# Fitting a nanobody to a site that is both oily and acidic

How does one binder satisfy a surface where nonpolar side chains lie among aspartates and exposed loop backbone? Oily groups benefit from burial, while polar groups need new partners when they give up water. A nanobody meets this problem on our target, a pyridoxamine 5'-phosphate oxidase N-terminal domain-containing protein from Actinomycetes.

Target sequence: MASELTGIGPGVPGGMSAMWAVVPRLLAANRYLVLGTADADGHPWATPVYYAADGTDRVVWVSAPDSRHSRNIAARPEVAITVFDSHAPVGGAEALYLEATAGHVPADACAAALAVLNGDLPERQRLEPADLHPDGPLVVYQATVTKHYVLVRGGDARFDNVTDARLAVTPP

Starting nanobody: QLQLVESGGGLVQAGGSLRLSCTASGSTYAMGWFRQGPGKEREFVAYIIVADGKTYYADSVKGRFTISRDNAKNTLYLQMNSLKSEDTAVYYCAAVPPGLGRGYVWGKGTRVTVSS

Predicted structure:
């Protein structure tokens, strides 16, 4: 049984463009992503983080550098990401899956990343570049996305798939 | 919602000492102090990790300032010794709440003025 689709089947209205549109929509509609990391020995760790999206190819968040997911990223920058609405009714679920490389935001990009993060935050929770002391309790992280996938639910007439699968998607 | 209340600011002569306090209304992962001097950007001063008590200091205050925490009172302290005019600032308590937030929670600030 295929668990990953790599192309668009016949009969999909709008083709890749319609399936791709799920990506920016899910990124905008959600506040948390689940970050999948692993330590140097490959032991997996899953962490929800409050994120901000910068387009469709980058997400940013803030974490303590001593956290387990941050230590895992330092050891192995390859991460997996999912975004979904856990309150969606059964049969109506949508999900976004990302392969990405994570790390610190470089100093010369920090102001732009903070603008993305500070968007809707209350003024008292906003960060300035000076708040990000190298030894401080919070660091801005980013994940640069290398592949996007969207959920195709089992029994979707557009794809003739029996079980849930993820479809690789690219911008039109 | 986590709330932070600072106290202990005031006017002090150069070379003097002052102790700031900050009481948190709930659990925190880390607590610390930032400051903003007149016409300057806000800057890091010191912080403490609640679970293990590790402390960190900006180079400009090392050896003069001591951060500590009373776990029973949920209160953060900053002991400031050998104060200099450049220490004049509004001092903000900051906390990193546990869990899924993406920033600091800030207090309203307490003013410290160091006169020569």
């Amino acid at each position: 049984m295929a668990s990953e689709l790599t192309g668009i089947g016949p009969g999909v209205p709008g083709g890749m463009s319609a399936m791709w549109a799920v990506v920016p929509r899910l990124l905008a509609a959600n506040r948390y992503l689940v970050l999948g990391t692993a330590d140097a020995d490959g032991h997996p760790w899953a962490t929800p983080v409050y994120y901000a999206a910068d387009g469709t190819d980058r997400v940013v968040w803030v974490s303590a550098p001593d956290s387990r997911h941050s230590r895992n990223i330092a050891a192995r920058p390859e991460v997996a990401i999912t975004v979904f609405d856990s309150h969606a009714p059964v049969g109506g679920a949508e999900a976004l899956y990302l392969e990405a490389t994570a790390g610190h935001v470089p100093a010369d990009a920090c102001a732009a990343a903070l603008a993305v993060l500070n968007g809707d935050l209350p003024e008292r929770q906003r960060l300035e570049p000076a708040d990000l002391h190298p030894d401080g309790p919070l660091v801005v992280y980013q994940a640069t996305v290398t592949k996007h996938y969207v959920l195709v639910r089992g029994g979707d007439a557009r794809f003739d798939n029996v079980t849930d699968a993820r479809l690789a998607v690219t911008p039109p | 919602q986590l709330q932070l209340v600072e106290s202990g600011g005031g006017l002090v002569q150069a070379g003097g000492s002052l102790r700031l306090s900050c009481t948190a209304s709930g659990s925190t992962y880390a607590m610390g102090w930032f400051r903003q001097g007149p016409g300057k950007e806000r800057e890091f001063v010191a912080y403490i990790i609640v679970a293990d008590g590790k402390t960190y200091y900006a180079d400009s205050v090392k050896g003069r300032f001591t951060i500590s925490r009373d776990n029973a009172k949920n209160t953060l302290y900053l002991q400031m010794n050998s104060l200099k005019s450049e220490d004049t600032a509004v001092y903000y308590c900051a906390a990193v709440p546990p869990g899924l937030g993406r920033g600091y929670v800030w207090g309203k600030g307490t003013r410290v003025t160091v006169s020569s």

All structures and outcomes here are computed rather than measured. Each variant is compared with the baseline, the best design so far. Residues belong to the binder unless assigned to the target, and numbering runs sequentially along each chain, without an antibody scheme.

## 1. Tyr104 to Trp

The starting design has no reliable placement on the target, so Tyr104 has no assignable partners. Is Tyr104 to Trp bad news for binding?

Prediction: No, it is neutral news. The model still cannot place the binder, and Tyr104 stays.

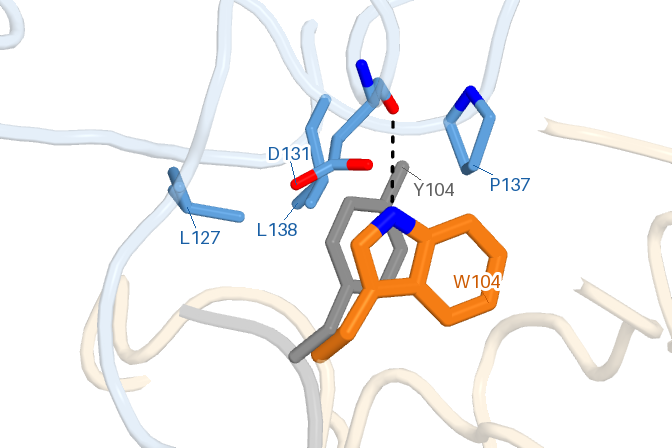
Tyr104 to Trp, with the old side chain gray, the new one orange, and target Leu127, Asp131, Pro137 and Leu138 blue. These views use one predicted model apiece and draw its polar contacts as dashes; a bond that most other predictions lack is treated as absent in the text.

## 2. Arg102 to Phe

The partners of Arg102 are equally uncertain. Would you expect Arg102 to Phe to loosen the binder's hold?

Prediction: No, the modelled hold tightens greatly, and this variant becomes the baseline.

The binder now settles with Phe102 against target Tyr50, Val62, Leu117, Asn118, Leu121, Arg126 and Leu127. This largely nonpolar patch probably accepts a phenyl ring more readily than arginine's broad, charged tip.

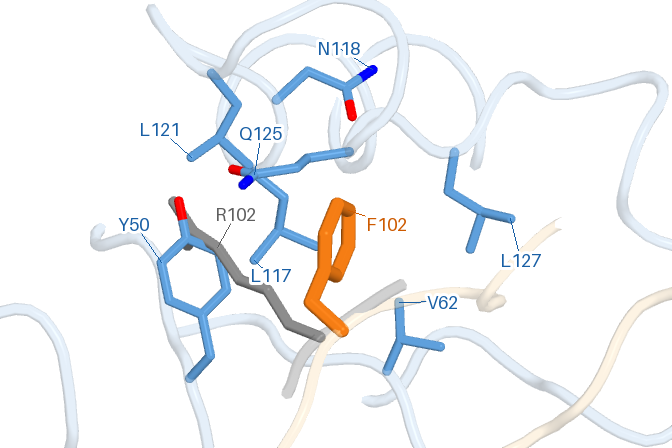
Arg102 to Phe among target Tyr50, Val62, Leu117, Leu121 and Leu127.

## 3. Leu100 to Asp

Leu100 rests on target Pro48. True or false: would Leu100 to Asp cost some binding?

Prediction: True, computed binding is lost, so leucine stays.

Asp100 touches target Val49 instead. A carboxylate likely pays to shed water beside these nonpolar strand residues and gets little back.

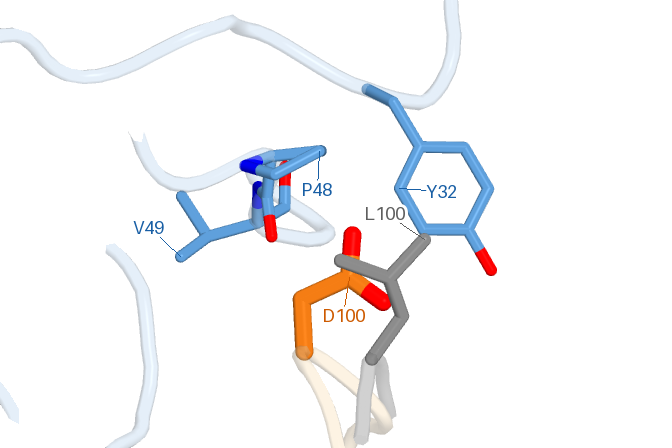
Leu100 to Asp beside target Tyr32, Pro48 and Val49.

## 4. Phe102 to Gly

Phe102 covers the patch around target Tyr50 and Val62. If Phe102 to Gly were the only difference from the baseline, would binding remain the same?

Prediction: No, it is expected to fall sharply, and we keep the baseline.

The binder loses its defined placement, plausibly because glycine leaves the patch uncovered and makes the loop more flexible.

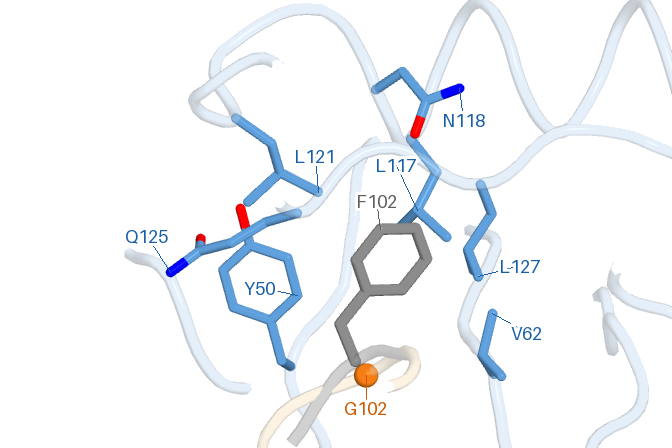
Phe102 to Gly among target Tyr50, Val62, Leu117, Leu121 and Leu127.

## 5. Leu100 to Trp

Return to Leu100, lying against target Pro48. Is Leu100 to Trp an upgrade?

Prediction: No, more of a sidegrade, and leucine remains.

Trp100 also leans on target Pro48. The position seems to tolerate a larger hydrophobic group without rewarding the extra bulk.

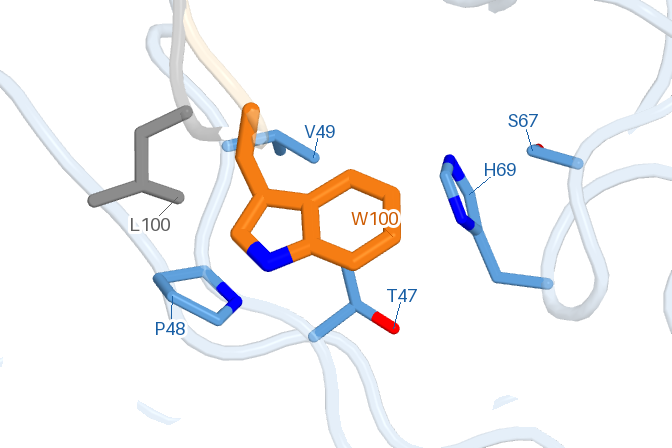
Leu100 to Trp near target Thr47, Pro48, Val49 and His69.

## 6. Tyr47 to Lys

Framework residue Tyr47 lies against target Gly136 and Pro137 and hydrogen-bonds to the backbone of target Asp135 and Gly136. How does Tyr47 to Lys change binding?

Prediction: It severely erodes modelled binding, so tyrosine stays.

No dependable arrangement remains. Lysine might seem suited to a loop bearing aspartate, but it probably cannot replace a flat ring that also positions a hydroxyl at the backbone.

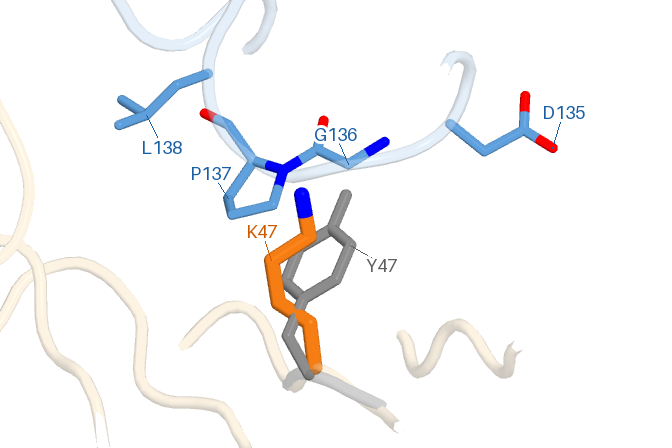
Tyr47 to Lys, overlaid on the baseline pose, with target Asp135, Gly136, Pro137 and Leu138.

## 7. Tyr29 to Glu

Tyr29, in the first binding loop, touches target Ala64. Is Tyr29 to Glu bad news?

Prediction: Yes, predicted binding suffers, and the mutation is dropped.

Glu29 finds no lasting partner. Alanine's methyl group presumably offers more to a ring than to a carboxylate.

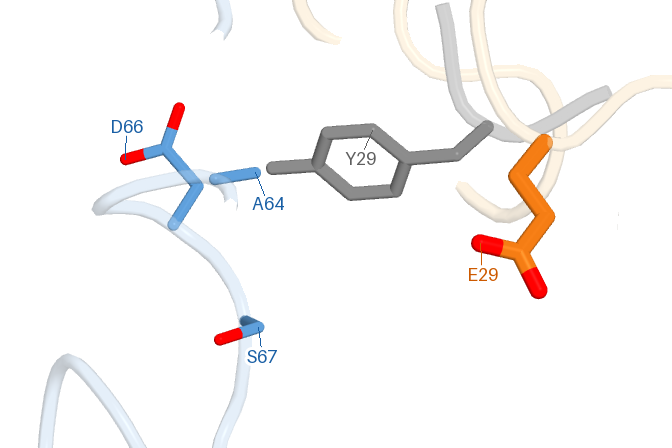
Tyr29 to Glu near target Ala64, Asp66 and Ser67.

## 8. Mutations at 54, 98, 102 and 103

Lys54 and Pro98 have no steady partners, Phe102 covers its patch, and Gly103 grazes target Leu127 and Leu138. Would you expect Lys54 to Ser, Pro98 to Leu, Phe102 to Arg and Gly103 to Tyr together to loosen the hold?

Prediction: Yes, the computed hold loosens, and the baseline stands.

Arg102 retains only target Tyr50 and Val62, while Ser54 and Leu98 remain unengaged. Tyr103 reaches target Gln125, and Ala30 meets target Pro137. Losing phenylalanine may explain the decline. Yet this variant docks with Arg102 where the starting design does not, suggesting that the other mutations partly compensate.

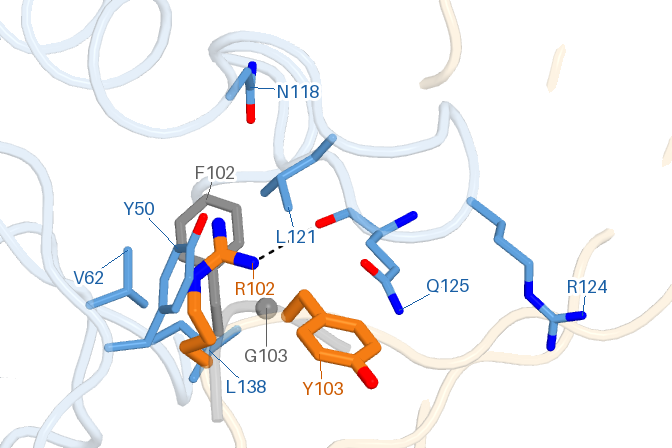
Phe102 to Arg and Gly103 to Tyr with target Tyr50, Val62, Gln125 and Leu138.

## 9. Mutations at 52, 101, 102 and 103

Asp52 has no steady partner. On either side of the well-packed Phe102, Gly101 brushes target Tyr50 and Gly103 brushes target Leu127 and Leu138. True or false: would Asp52 to Ser, Gly101 to Glu, Phe102 to Lys and Gly103 to Tyr cost some binding?

Prediction: False, the variant gains predicted binding, and all four mutations enter the baseline.

Glu101 lies against target Tyr32 and Tyr50, hydrogen-bonding to the former. Lys102 contacts target Val62 and Leu138, presumably through its hydrocarbon stem. Tyr103 meets target Gln125, while Ser52 stays unengaged.

Elsewhere, Lys54 gains a salt bridge to target Asp66, and Tyr104 gains hydrogen bonds to the backbone of target Asp131 and Leu138. This wider polar network may outweigh the lost ring, though no single mutation can take the credit.

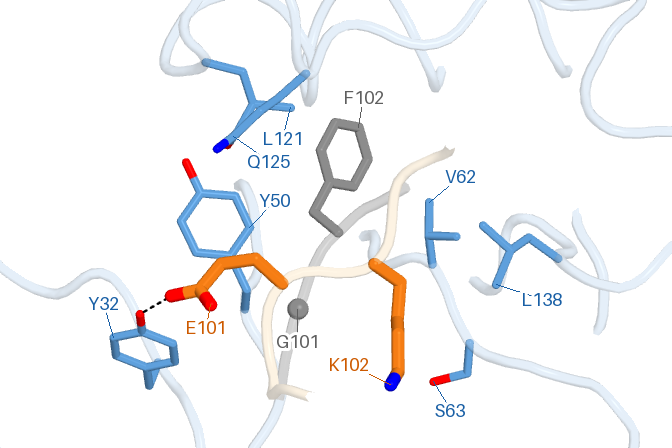
Phe102 to Lys and Gly101 to Glu with target Tyr32, Tyr50, Val62 and Leu138.

## 10. Tyr29 to Arg

Tyr29 still rests on target Ala64. With Tyr29 to Arg as the only difference, would binding remain the same?

Prediction: No, it decreases in the model, so tyrosine stays.

Arg29 makes no stable contact. Since both charges fare poorly here, the missing ring is a likelier cause than the sign of the charge.

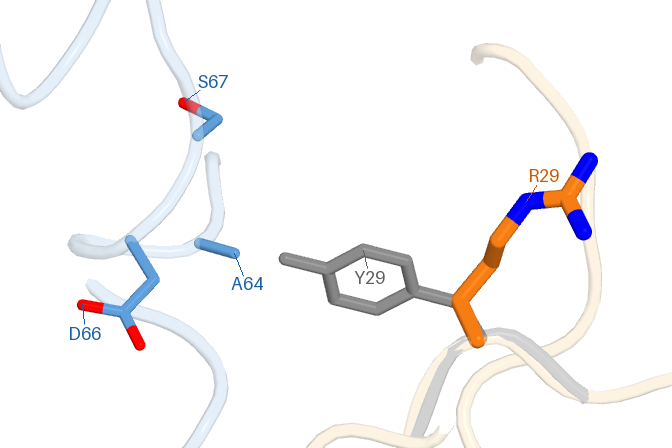
Tyr29 to Arg near target Ala64, Asp66 and Ser67.

## 11. Mutations at 52, 98, 101 and 102

Glu101 engages target Tyr32 and Tyr50, Lys102 touches target Val62 and Leu138, and Ser52 and Pro98 lack steady partners. Is combining Ser52 to Asp, Pro98 to Leu, Glu101 to Gly and Lys102 to Gly an upgrade?

Prediction: No, it is a large downgrade and is discarded.

Asp52, Leu98 and Gly101 hold no target contact, Gly102 only skims lysine's former partners, and Glu41 leaves target Ala130. Stripping neighboring side chains from the third binding loop probably does the damage, although their effects are not isolated.

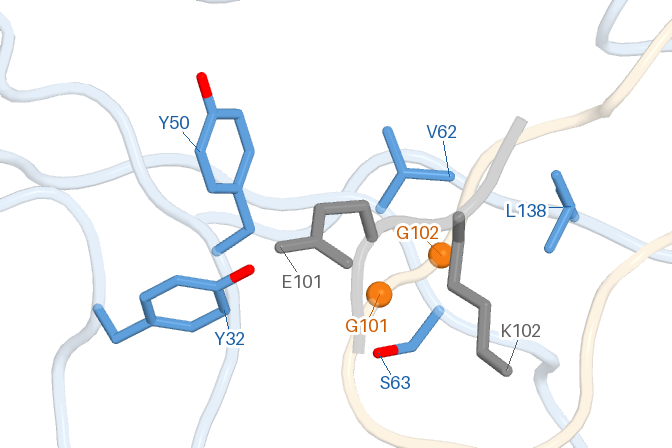
Lys102 to Gly and Glu101 to Gly with target Tyr32, Tyr50, Val62 and Leu138.

## 12. Tyr104 to Trp

Tyr104 now nestles among target Leu127, Asp131, Pro137 and Leu138, hydrogen-bonding to the target backbone at Asp131 and Leu138. Briefly, how does Tyr104 to Trp change binding here?

Prediction: It erodes computed binding, and tyrosine is retained.

Trp104 keeps the bond to target Asp131 and packing against target Pro137 and Leu138, but loses the other bond. The Lys54 salt bridge and Phe44's contacts with target Asp135 and Gly136 also go, although Ala30 and Tyr47 gain contacts. The larger ring apparently shifts the fit. A mutation that looks neutral in a poorly placed binder can matter once an interface forms.

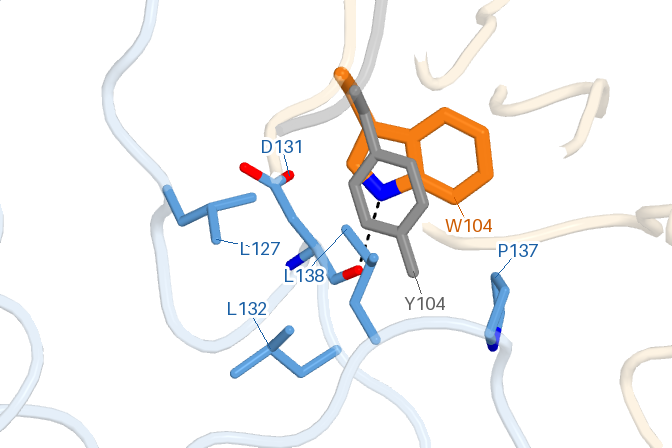
Tyr104 to Trp among target Leu127, Asp131, Pro137 and Leu138.

## 13. Mutations at 49, 52, 101 and 103

Ile49 grazes target Asp66, Ser52 is unengaged, Glu101 meets target Tyr32 and Tyr50, and Tyr103 touches target Gln125. Are Ile49 to Thr, Ser52 to Asp, Glu101 to Gly and Tyr103 to Gly together bad news?

Prediction: Yes, modelled binding suffers badly, and none is kept.

The binder can no longer be placed reliably. The added glycines may remove both packing and loop stiffness, but the other mutations could contribute.

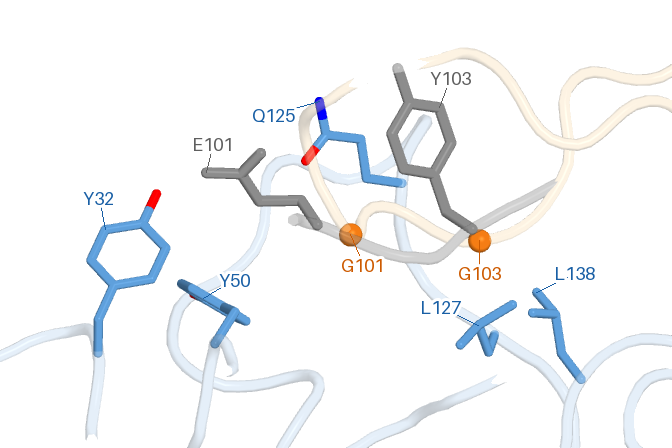
Glu101 to Gly and Tyr103 to Gly, overlaid on the baseline pose, with target Tyr32, Tyr50 and Gln125.

## 14. Mutations at 51, 54, 101 and 102

Ala51 has no steady partner, Lys54 pairs with target Asp66, and Glu101 and Lys102 span target Tyr32, Tyr50, Val62 and Leu138. Would you expect Ala51 to Ser, Lys54 to Ser, Glu101 to Gly and Lys102 to Ala to loosen the hold?

Prediction: Yes, the predicted hold loosens, leaving the baseline in place.

Of the new residues, only Ala102 keeps a contact, with target Val62. The lost salt bridge, hydrogen bond and packing may all share responsibility.

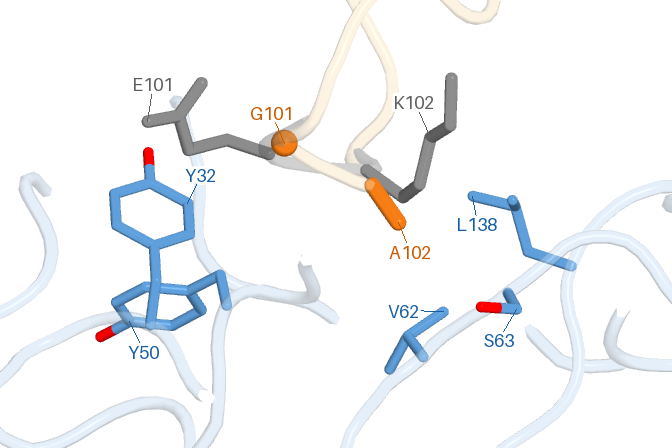
Lys102 to Ala and Glu101 to Gly with target Tyr32, Tyr50, Val62 and Leu138.

## 15. Tyr103 to Val

Tyr103 lies against Gln125 in a target helix. True or false: would Tyr103 to Val cost some binding?

Prediction: True, much of the computed binding is lost, so tyrosine stays.

Val103 still touches target Gln125, so its own contacts do not explain the drop. However, the Lys54 salt bridge and Tyr104's bond to target Leu138 disappear. Tyrosine may support a loop shape that short, branched valine disturbs.

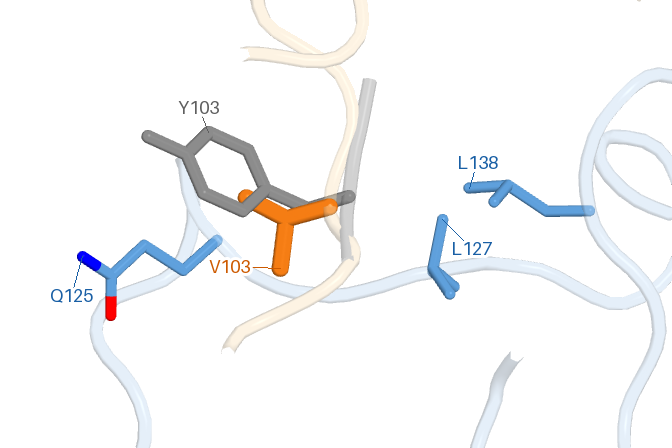
Tyr103 to Val near target Gln125, Leu127 and Leu138.

## 16. Tyr104 to His

Tyr104 combines packing with hydrogen bonds to target Asp131 and Leu138. If Tyr104 to His were the sole change, would binding remain the same?

Prediction: No, it is expected to decrease, and the baseline is unchanged.

His104 touches target Leu127, Asp131 and Leu138 but makes neither bond. Glu41 and Phe44 lose contacts, while Tyr56 gains target Asp135. The smaller ring probably cannot reproduce tyrosine's reach.

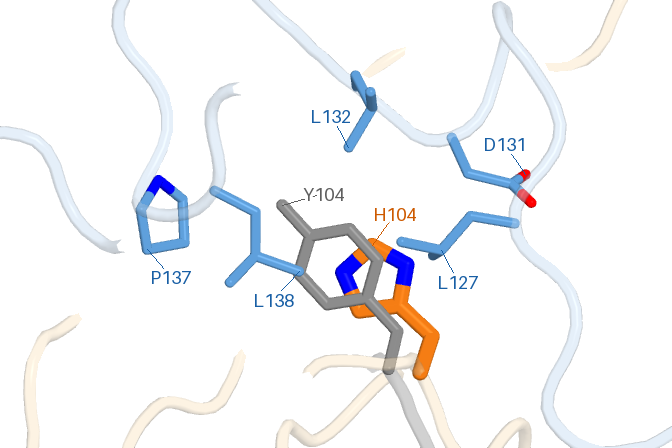
Tyr104 to His among target Leu127, Asp131, Pro137 and Leu138.

## 17. Tyr104 to Glu

Consider Tyr104's target neighbors again: Leu127, Asp131, Pro137 and Leu138. Is Tyr104 to Glu an upgrade?

Prediction: No, it is a steep downgrade, and tyrosine remains.

The model finds no convincing complex. Glutamate likely sacrifices ring packing while bringing negative charge close to target Asp131.

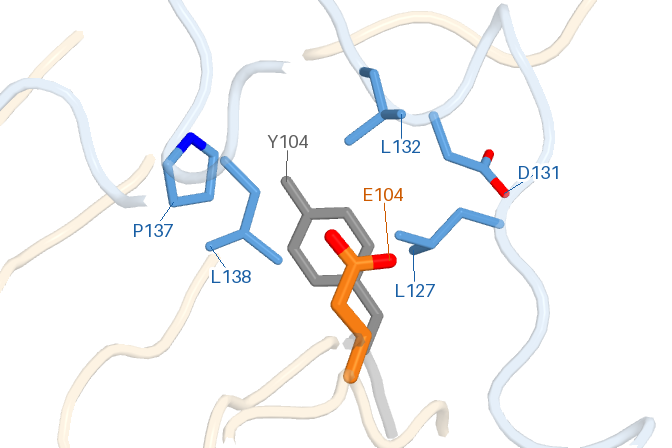
Tyr104 to Glu, overlaid on the baseline pose, with target Leu127, Asp131, Pro137 and Leu138.

## 18. Leu100 to Ile

In this baseline, Leu100 touches target Tyr32 and Pro48. How does Leu100 to Ile change binding?

Prediction: It boosts modelled binding, and the variant becomes the baseline.

Ile100 keeps both partners and adds target Val49. Branching nearer the backbone seems to fit the same nonpolar volume more snugly against the strand.

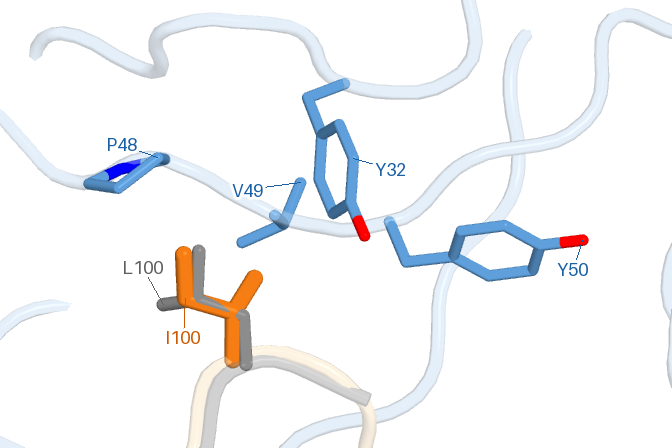
Leu100 to Ile beside target Tyr32, Pro48, Val49 and Tyr50.

## What does this target want from a binder?

Variant 18 is the best overall, with predicted binding far above the start. It carries Asp52 to Ser, Leu100 to Ile, Gly101 to Glu, Arg102 to Lys and Gly103 to Tyr.

Final sequence: QLQLVESGGGLVQAGGSLRLSCTASGSTYAMGWFRQGPGKEREFVAYIIVASGKTYYADSVKGRFTISRDNAKNTLYLQMNSLKSEDTAVYYCAAVPPGIEKYYVWGKGTRVTVSS

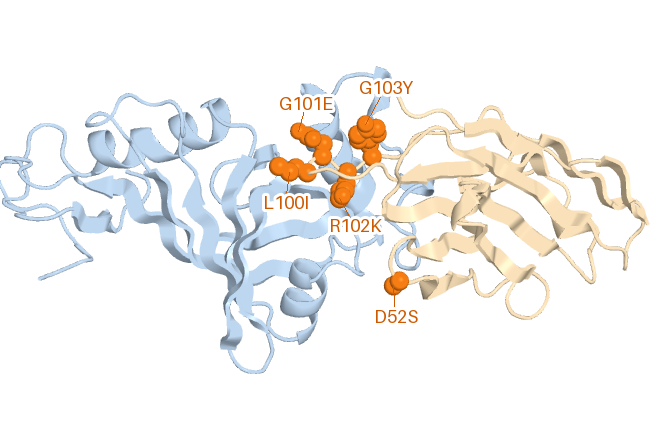
The whole final complex, with the target pale blue, the binder pale orange, and side chains that differ from the start as orange spheres.

The predictions favor an interface built around binder positions 100 to 104. Position 100 suits a hydrophobic side chain, with isoleucine against target Pro48 and Val49 doing best. Position 102 suits a substantial side chain offering nonpolar surface to target Val62: phenylalanine, or lysine alongside Glu101 and Tyr103. Glu101 supplies a hydrogen bond to target Tyr32, though it is never tested alone. Tyrosine is preferred at 103, apparently for loop shape, and at 104, where packing joins hydrogen bonding to the target backbone.

Beyond that loop, the predictions favor Tyr29 against target Ala64 and Tyr47 against target Gly136 and Pro137. In the final model, Arg42 and Lys54 also pair with target Asp131 and Asp66, respectively, though their separate contributions are untested. The predictions argue against glycines at 101 to 103, aspartate at 100, valine at 103, other rings at 104, and charged replacements for the tyrosines at 29, 47 and 104.